The target is an N-acetyltransferase domain-containing protein from the Microgenomates group, or possibly one domain of it: MTSFESFKKQILDLLGELITEVNIKSKQPAKTSKGRKEQEKRFDELMKRADVQIFVAEEENRLLGVADLFILPLIRRGYYQGYLEDLVVTAGMRGKGIGSKLLSAIKTYCKDHNISVMKLNSGVYFPEAHRCYEKHGGVFTEKLFRFDL

Our starting binder is a nanobody, numbered sequentially along its chain: QVQLQESGGGLVQAGGSLRLSCAASEHRFYDFLMGWFRQAPGKEREFVAAIDWTDGSTYYADSVKGRFTISRDNAKRTQYLQMSSLKPEDTAVYYCAASFSISGSVPGSKFHYWGQGTQVTVSS

Co-folded model of the target and the binder:
């Protein structure tokens, strides 16, 4: 049985793949991330929250994909919104339906937990990801604005 | 830590019915698959049934197809195994199990957490 600590390490490794891809495809200087030790602290904090759900895909103790969903109470609407912060499938396993399976599970979770809408932002340089979201009923609706503080 | 708690085992006559229940504690990983295994004295633990929590798909060992039905209640975080037309050969300790990852391979799904087991005895 894969230990919880082994999954933590692999999740962080997968998220590192996403960071690297974003930096390369954005064609901008690499953004500074906190070190691995701080990332582990954030993961430990996340595991104690009641408003987060993690979804993983694996094969023979190797994680192939991970997603983390944050659940937000919306004052204006009076309902809960899911925010999909990360969804990553390891580069060698893309195009094999893993992302679709993860996304389907997230949608089922939302329906089962009275989460009325799920949102995410996806970088403009990821057309394969955009197509996957659209295939699953996602609709582009808003611009994302970022303030570096 | 996930905890799985089985209930509903007991003694029943051949041809009878019994319903097993398995309640799961909350945790931060989404459970994709839940199921049941059984182990008779002197035999290896064997797969009985499983249910995919995302779409409700069910899987059964050939030895129980048509007699056992697995189902779920999401609100109670509980799965059920309805056993009908029970045979003495179904006598075993039944274990609840859960998997919190999507397997890339079908159907050799891996289970990460196990219950303590509940005894089912079918008398002739």
């Amino acid at each position: 049985m894969t230990s919880f600590e082994s999954f933590k390490k692999q999740i962080l490794d997968l998220l590192g793949e996403l960071i690297t891809e974003v930096n390369i495809k954005s064609k901008q200087p690499a953004k500074t991330s906190k070190g691995r030790k701080e990332q582990e602290k954030r993961f430990d904090e996340l595991m104690k929250r009641a408003d987060v759900q993690i979804f993983v895909a694996e094969e023979e103790n190797r994680l192939l994909g991970v997603a983390d969903l944050f659940i937000l109470p919306l004052i204006r609407r009076g309902y809960y919104q899911g925010y999909l912060e990360d969804l990553v499938v390891t580069a060698g396993m893309r195009g094999k339906g893993i992302g679709s399976k993860l996304l389907s599970a997230i949608k089922t979770y939302c329906k089962d937990h009275n989460i009325s809408v799920m949102k995410l932002n996806s970088g403009v340089y990821f057309p394969e990801a955009h197509r996957c979201y659209e295939k699953h009923g996602g609709v582009f609706t808003e611009k994302l604005f970022r303030f570096d503080l | 830590q996930v905890q799985l708690q089985e209930s509903g085992g007991g003694l029943v006559q051949a041809g009878g019915s019994l319903r097993l229940s398995c309640a799961a504690s909350e945790h931060r990983f989404y459970d994709f698959l839940m199921g049941w295994f059984r182990q008779a004295p002197g035999k290896e633990r064997e797969f009985v049934a499983a249910i995919d929590w995302t779409d409700g798909s069910t899987y059964y060992a050939d030895s129980v197809k048509g007699r056992f039905t697995i189902s779920r209640d999401n609100a109670k975080r509980t799965q059920y195994l309805q056993m009908s037309s029970l045979k003495p050969e179904d006598t075993a300790v039944y274990y609840c199990a859960a998997s919190f990852s999507i397997s890339g391979s079908v159907p050799g799904s891996k289970f990460h957490y196990w219950g303590q087991g509940t005894q089912v005895t079918v008398s002739s």

The structures and binding outcomes are all predictions, with no measurements behind them.

We begin with W53R in the binder's CDR2, where the tryptophan only grazes target T108. Predicted binding is essentially unchanged, so we keep the parent sequence. The arginine brushes target T108 and H113, and CDR3 loses some contacts, including a salt bridge from binder K110 to target E58. Neither side chain seems to contribute much in this setting.

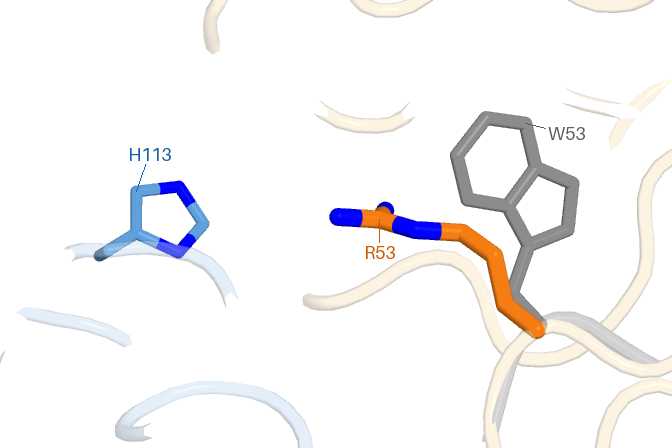
W53R near target H113, with the old side chain in gray, the new one in orange and the target in blue. The close-ups each come from a single predicted structure, whose polar contacts are dashed; the description keeps to bonds found in a majority of the models.

Now take S105I/F111M, at CDR3 positions that have no lasting contact with the target. This mutant is predicted to impair binding severely, and it cannot be placed reliably on the target. Direct contacts don't explain that; perhaps one or both original residues support the loop's shape.

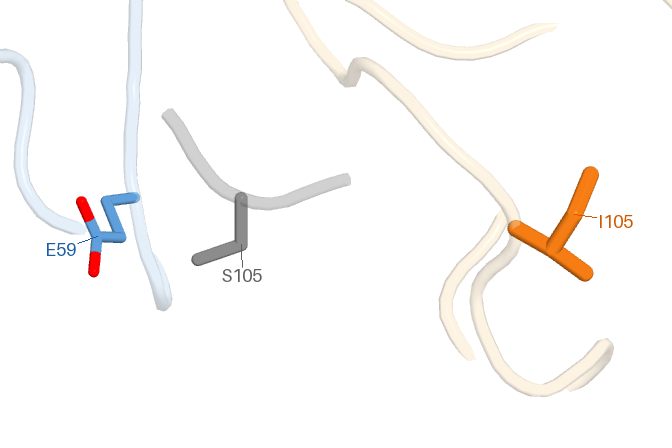
S105I, overlaid on the parent's pose, beside target E59.

In CDR1 we try F29N. The phenylalanine sits among target F4, I11, M47, I54 and V56, and its backbone hydrogen-bonds to target Q53. The replacement is predicted to impair binding greatly, leaving no dependable model of the complex. A small, polar amide is probably a poor match for this hydrophobic patch.

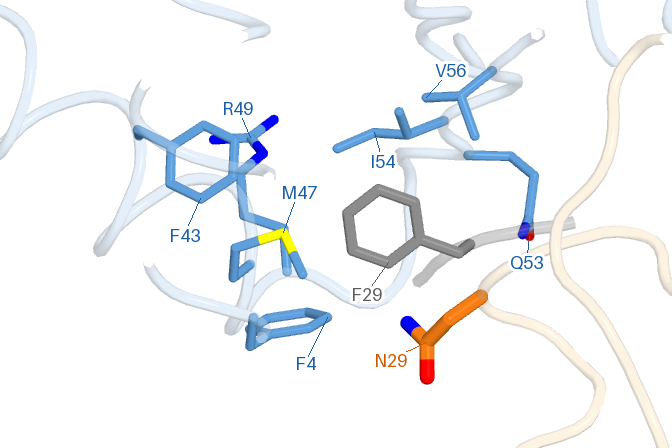
F29N, overlaid on the parent's pose, among target F4, M47, I54 and V56.

G104L/Y113F changes a CDR3 glycine with no steady target contact and a tyrosine that just reaches target F4. Binding is predicted to stay about level, and neither replacement is kept. The leucine does meet target E59 and I98, the phenylalanine rests against target F4, and binder F100 and H112 reach target S3. Extra contact, it appears, need not bring a benefit.

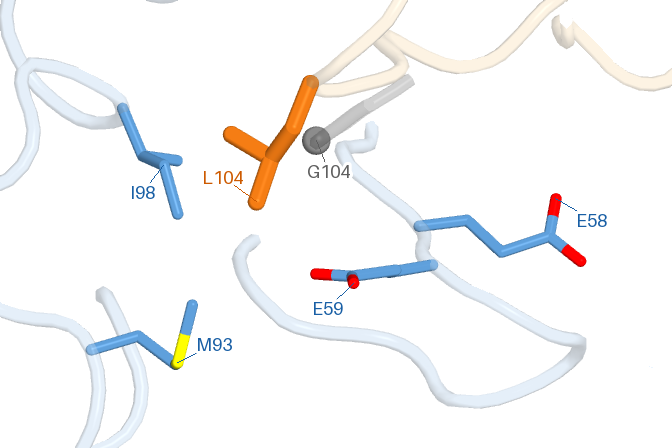
G104L with target E58, E59, M93 and I98.

Consider R28N/Y30F/F32W/W53R. In CDR1, R28 lies along target M47, R49 and A50 and hydrogen-bonds to the backbone there. Binder Y30 contacts target Q53, F55, A105 and Y109, binder F32 touches target F55 and A105, and W53 in CDR2 skims target T108. Together the replacements are predicted to improve binding, and this becomes the parent sequence.

The shorter N28 retains hydrogen bonds to the backbone of target R49 and V52, while F30 lies against target F55, A105, T108 and Y109. Binder W32 has no steady partner, and R53 forms a salt bridge with target D112. That charge pair may help, but W53R alone was neutral, and we can't credit any single replacement.

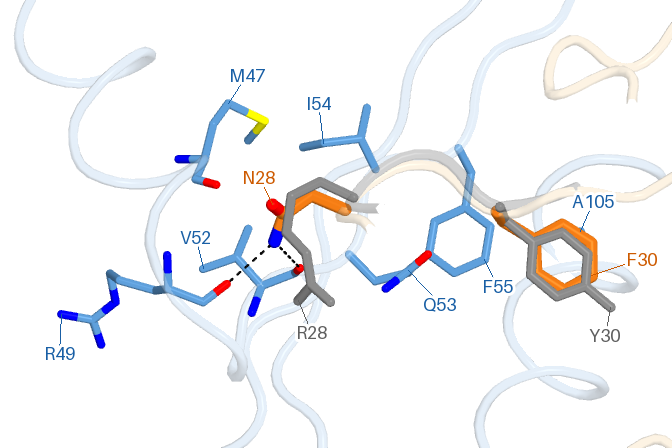
R28N and Y30F with target M47, R49, V52, F55 and A105.

On this parent we make F29Q/F100L/I102W/H112V. Binder F29 contacts target F4, I11 and I54. In CDR3, F100 covers target F7 and V56, I102 pairs backbone to backbone with target V56 and E58, and H112 meets target F7 and E58. The combination is predicted to impair binding sharply, and no clear binding mode emerges. A polar residue at 29 recalls F29N, though the CDR3 changes could matter as much.

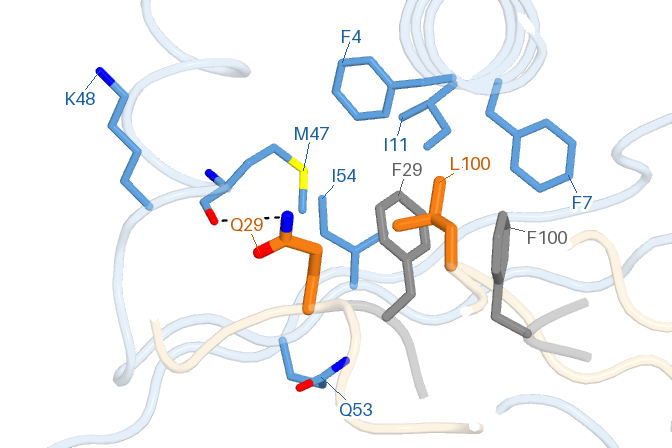
F29Q and F100L with target F4, F7, I11, M47 and I54.

N28V/F100L/I102Y/K110N also alters binder F100 and I102, along the target strand around V56. It replaces N28 too, with its bonds to the target backbone, and K110, which hydrogen-bonds to target N61. This is predicted to impair binding heavily. Without a trustworthy complex, we can only suspect that disturbing CDR1 and CDR3 together removes too much support.

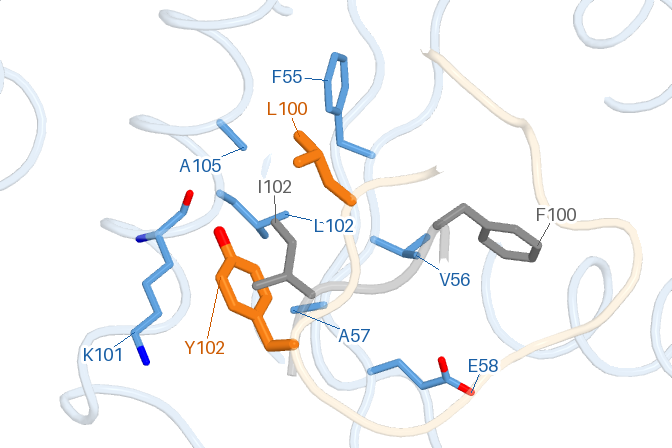
I102Y and F100L with target V56, A57, E58, K101 and L102.

What about F30V alone? The ring lies between target F55 on a strand and A105, T108 and Y109 on a helix. Valine is predicted to impair binding. It still touches target F55 and Y109, but loses A105, T108 and the backbone hydrogen bonds to Q53 and I54. It is probably too short to span the gap as an aromatic ring does.

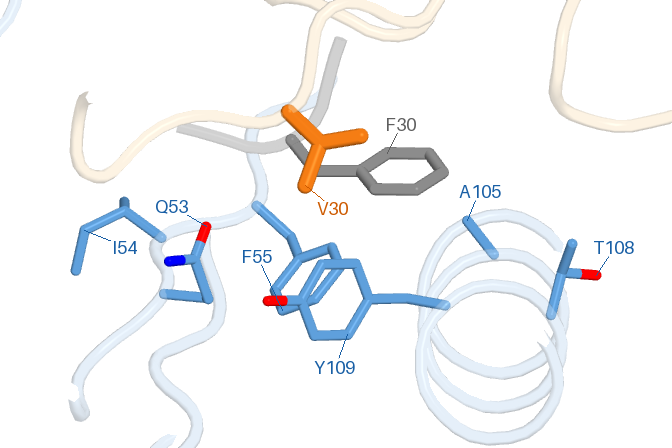
F30V with target F55, A105, T108 and Y109.

Back in CDR3, we have K110T/H112E. The lysine hydrogen-bonds to target N61, and the histidine touches target F7 and hydrogen-bonds to E58. The pair is predicted to impair binding. Threonine makes only glancing contact with target E58 and N61, and the new glutamate sits close to E58. Repulsion between the negative charges is a plausible cause, alongside the lost hydrogen bonds.

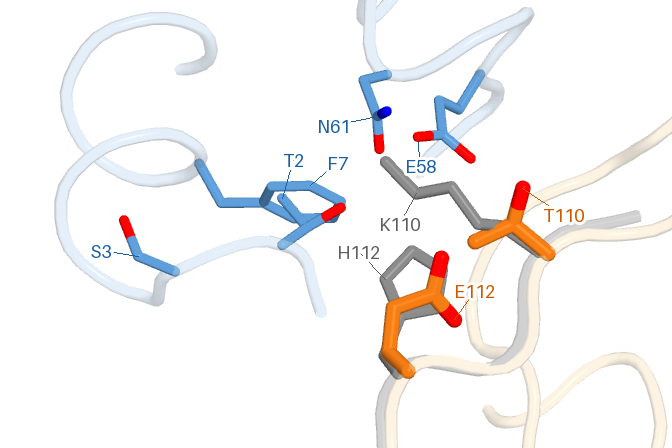
H112E and K110T with target F7, E58 and N61.

The mutant F29L/F30L/R53W/F100W changes the CDR1 rings that contact target I54 and F55, the arginine paired with target D112, and the CDR3 ring over target F7 and V56. It is predicted to impair binding drastically, and its position on the target is uncertain. Leucine is still hydrophobic, so shape may matter at 29 and 30, but the lost salt bridge or a bulkier residue at 100 could also be responsible.

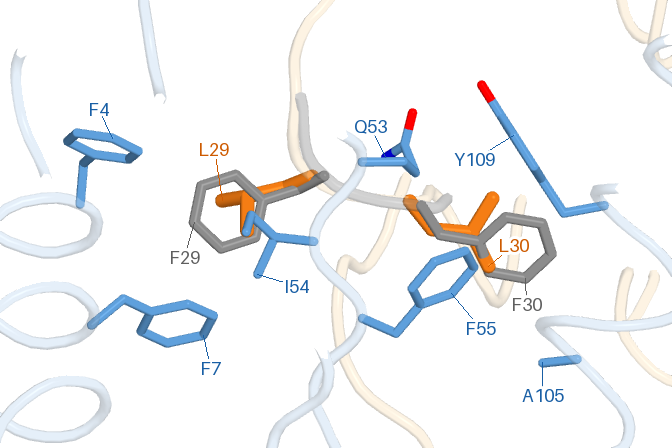
F29L and F30L with target F4, F7, I54, F55 and Y109.

Next comes D31P/T54V. D31 in CDR1 has no regular contact with the target, and T54 in CDR2 touches target A105. These replacements are predicted to improve binding, and both enter the parent sequence. Valine reaches target S104 as well as A105. Proline makes no steady contact itself, but its neighbours shift: binder F29 gains target F7 and M47, and W32 hydrogen-bonds to the backbone of target V56. Binder S101, meanwhile, lets go of target V56 and E58. Proline may hold CDR1 in a useful shape, and valine may suit the helix surface, though we can't separate their effects.

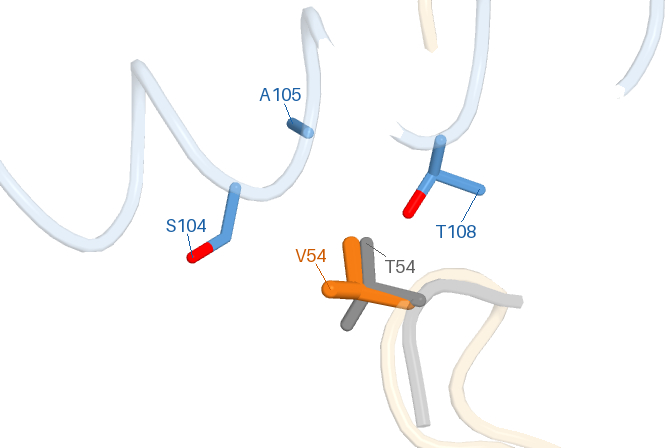
T54V with target S104, A105 and T108.

W32Q replaces a CDR1 tryptophan that now, besides its hydrogen bond, nestles against target V56, A57, K101, L102 and A105. Glutamine here is predicted to impair binding. It finds no lasting contact, although binder I102 picks up target K101. The broad indole ring likely fills a space between strand and helix that a slim, polar side chain cannot.

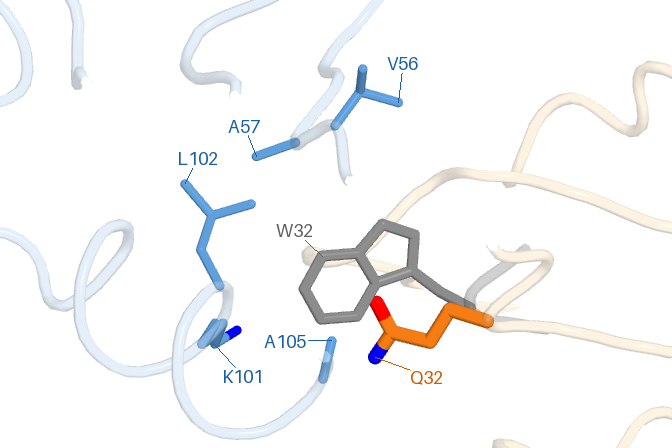
W32Q with target V56, A57, K101, L102 and A105.

Staying in CDR1, we try N28A. The asparagine touches target M47 and hydrogen-bonds to the backbone of target R49 and V52, while its own backbone bonds to target Q53 and I54. This single replacement is predicted to impair binding severely. Only the backbone bond to target Q53 survives. The polar side chain seems to fasten this end of the loop, which a methyl group cannot do.

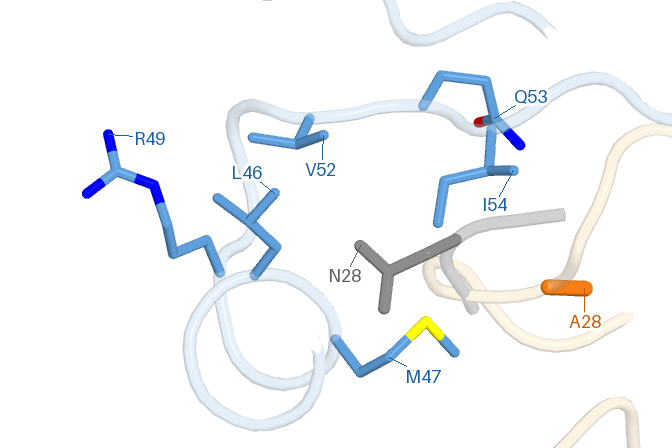
N28A with target M47, R49, V52, Q53 and I54.

N28T/F29P/V54G/H112Q changes that same asparagine, along with F29 in the target's hydrophobic patch, V54 against target S104 and A105, and H112 against target E58. The set is predicted to impair binding greatly, with no convincing bound arrangement. Proline at 29 removes both a ring and a backbone NH, making it a reasonable suspect, but any of the replacements could contribute.

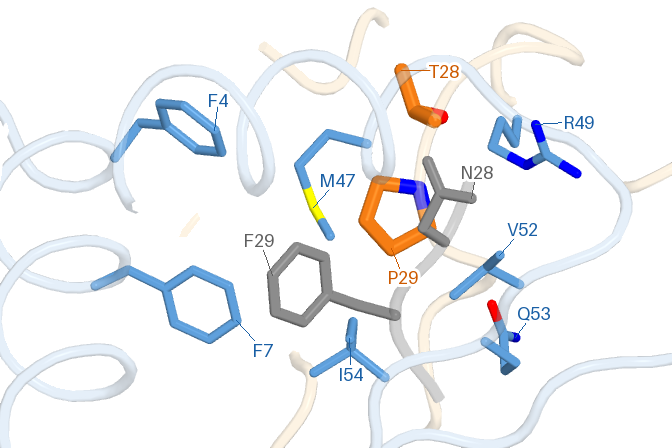
F29P and N28T with target F4, F7, M47, R49, V52 and I54.

Turn to F100Y in CDR3. The phenylalanine rests on target F7 and V56, and its backbone pairs with that of target E58. Predicted binding hardly moves, and the parent sequence stands. Tyrosine makes the same contacts, so its hydroxyl appears to be tolerated without adding anything.

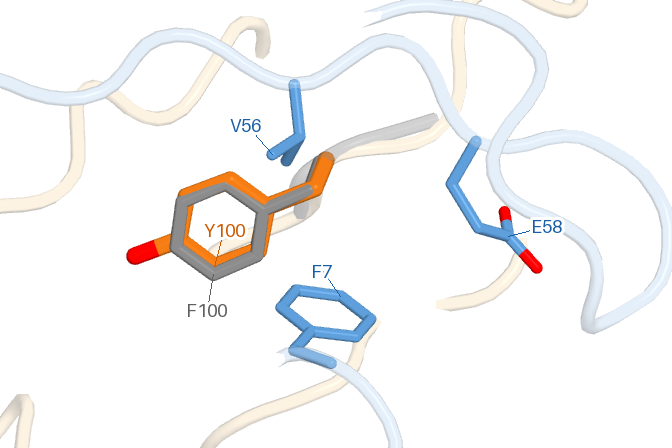
F100Y with target F7, V56 and E58.

F100H replaces the same ring over target F7 and V56. Histidine is predicted to improve binding, and we carry it into the parent sequence. It keeps those contacts and the backbone bond to target E58. Elsewhere, binder D52 gains a salt bridge to target K101, while F29 loses target F4 and V56, and N28 loses its bond to target Q53. The local contacts don't explain the gain; possibly the smaller ring lets the nanobody settle differently.

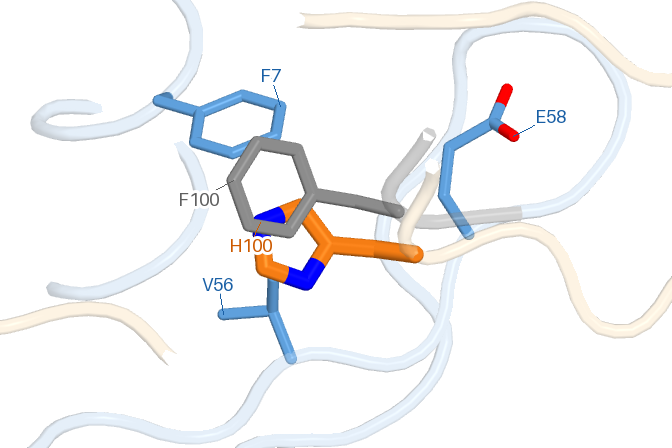
F100H with target F7, V56 and E58.

With N28V/W32L we return to the CDR1 asparagine bonded to target R49 and V52, and the tryptophan between the target's strand and helix. The mutant is predicted to impair binding. Valine touches target M47, V52 and I54 and keeps the backbone pairing with I54, but its side chain cannot hydrogen-bond. Leucine reaches only target A57. Those losses probably outweigh the gains elsewhere, which include a salt bridge from binder D55 to target K101.

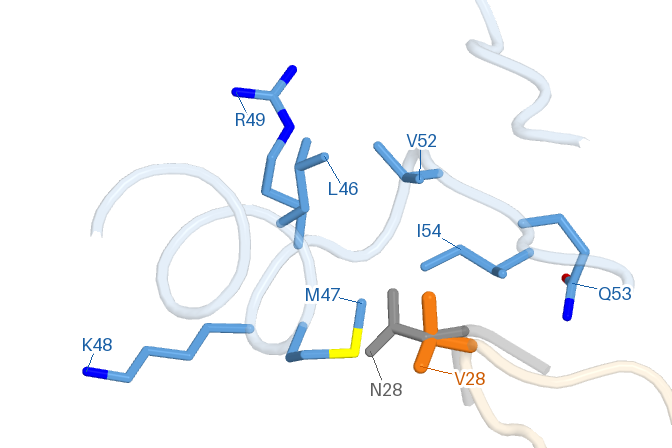
N28V with target M47, R49, V52, Q53 and I54.

Now look at E26H/N28H/S103N/K110Q. In CDR1, the E26 backbone bonds to target Q53, and N28 holds the backbone of target R49 and V52. In CDR3, S103 lightly touches target E58, and K110 bonds to target N61. These replacements are predicted to impair binding sharply.

Binder H26 loses its contact, and H28 bonds to the backbone of target M47 and R49 but not V52. Binder N103 stays peripheral and Q110 keeps the bond to target N61, while the salt bridge from D52 to target K101 disappears. That loss or the altered CDR1 geometry may be responsible, but the cause isn't isolated.

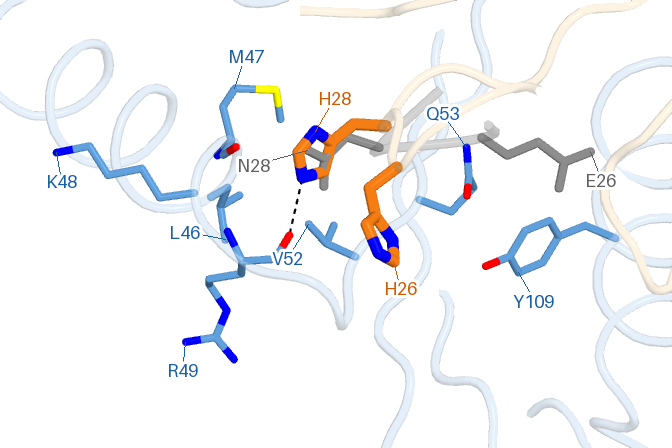
N28H and E26H with target M47, R49, V52, Q53 and Y109.

Our best design therefore carries R28N/Y30F/D31P/F32W/W53R/T54V/F100H. Its interface is modelled with confidence, and the replacements together are predicted to improve binding greatly over the start.

Here is its sequence: QVQLQESGGGLVQAGGSLRLSCAASEHNFFPWLMGWFRQAPGKEREFVAAIDRVDGSTYYADSVKGRFTISRDNAKRTQYLQMSSLKPEDTAVYYCAASHSISGSVPGSKFHYWGQGTQVTVSS

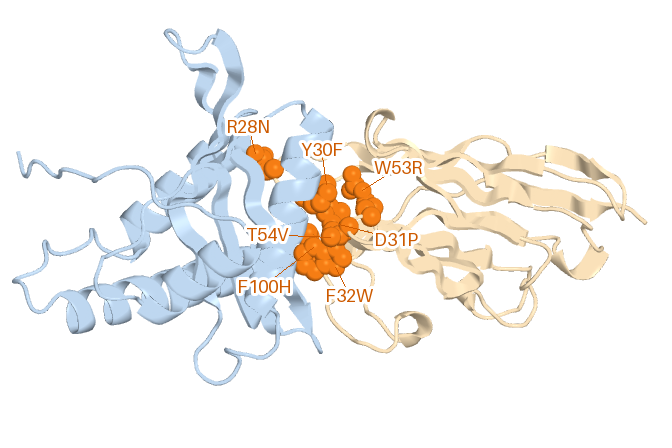
The final complex, with the target in pale blue, the binder in pale orange and side chains that differ from the start as orange spheres.

So what does this target want? The predictions favor a CDR1 that pairs with the target backbone at I54 and lays aromatic rings on the surrounding surface. At binder position 28 they favor asparagine, hydrogen-bonded to the backbone of target R49 and V52. They favor phenylalanine at 29 for target F7, I11, M47 and I54, phenylalanine at 30 between target F55 and the helix, and tryptophan at 32 between target V56 and L102. Binder P31 and V54 are favored as a pair.

In CDR3, the preferred design has histidine at 100 over target F7 and V56, I102 backbone-paired with target E58, and K110 and H112 beside target N61 and E58. In CDR2, it has the acidic D52 facing target K101.

The predictions argue against a small polar residue at binder position 29, against stripping the hydrogen-bonding side chain from 28, and against giving up the rings at 30 and 32. More tentatively, they discourage placing a negative charge beside target E58, or assuming that a CDR3 residue is free to change just because it doesn't touch the target.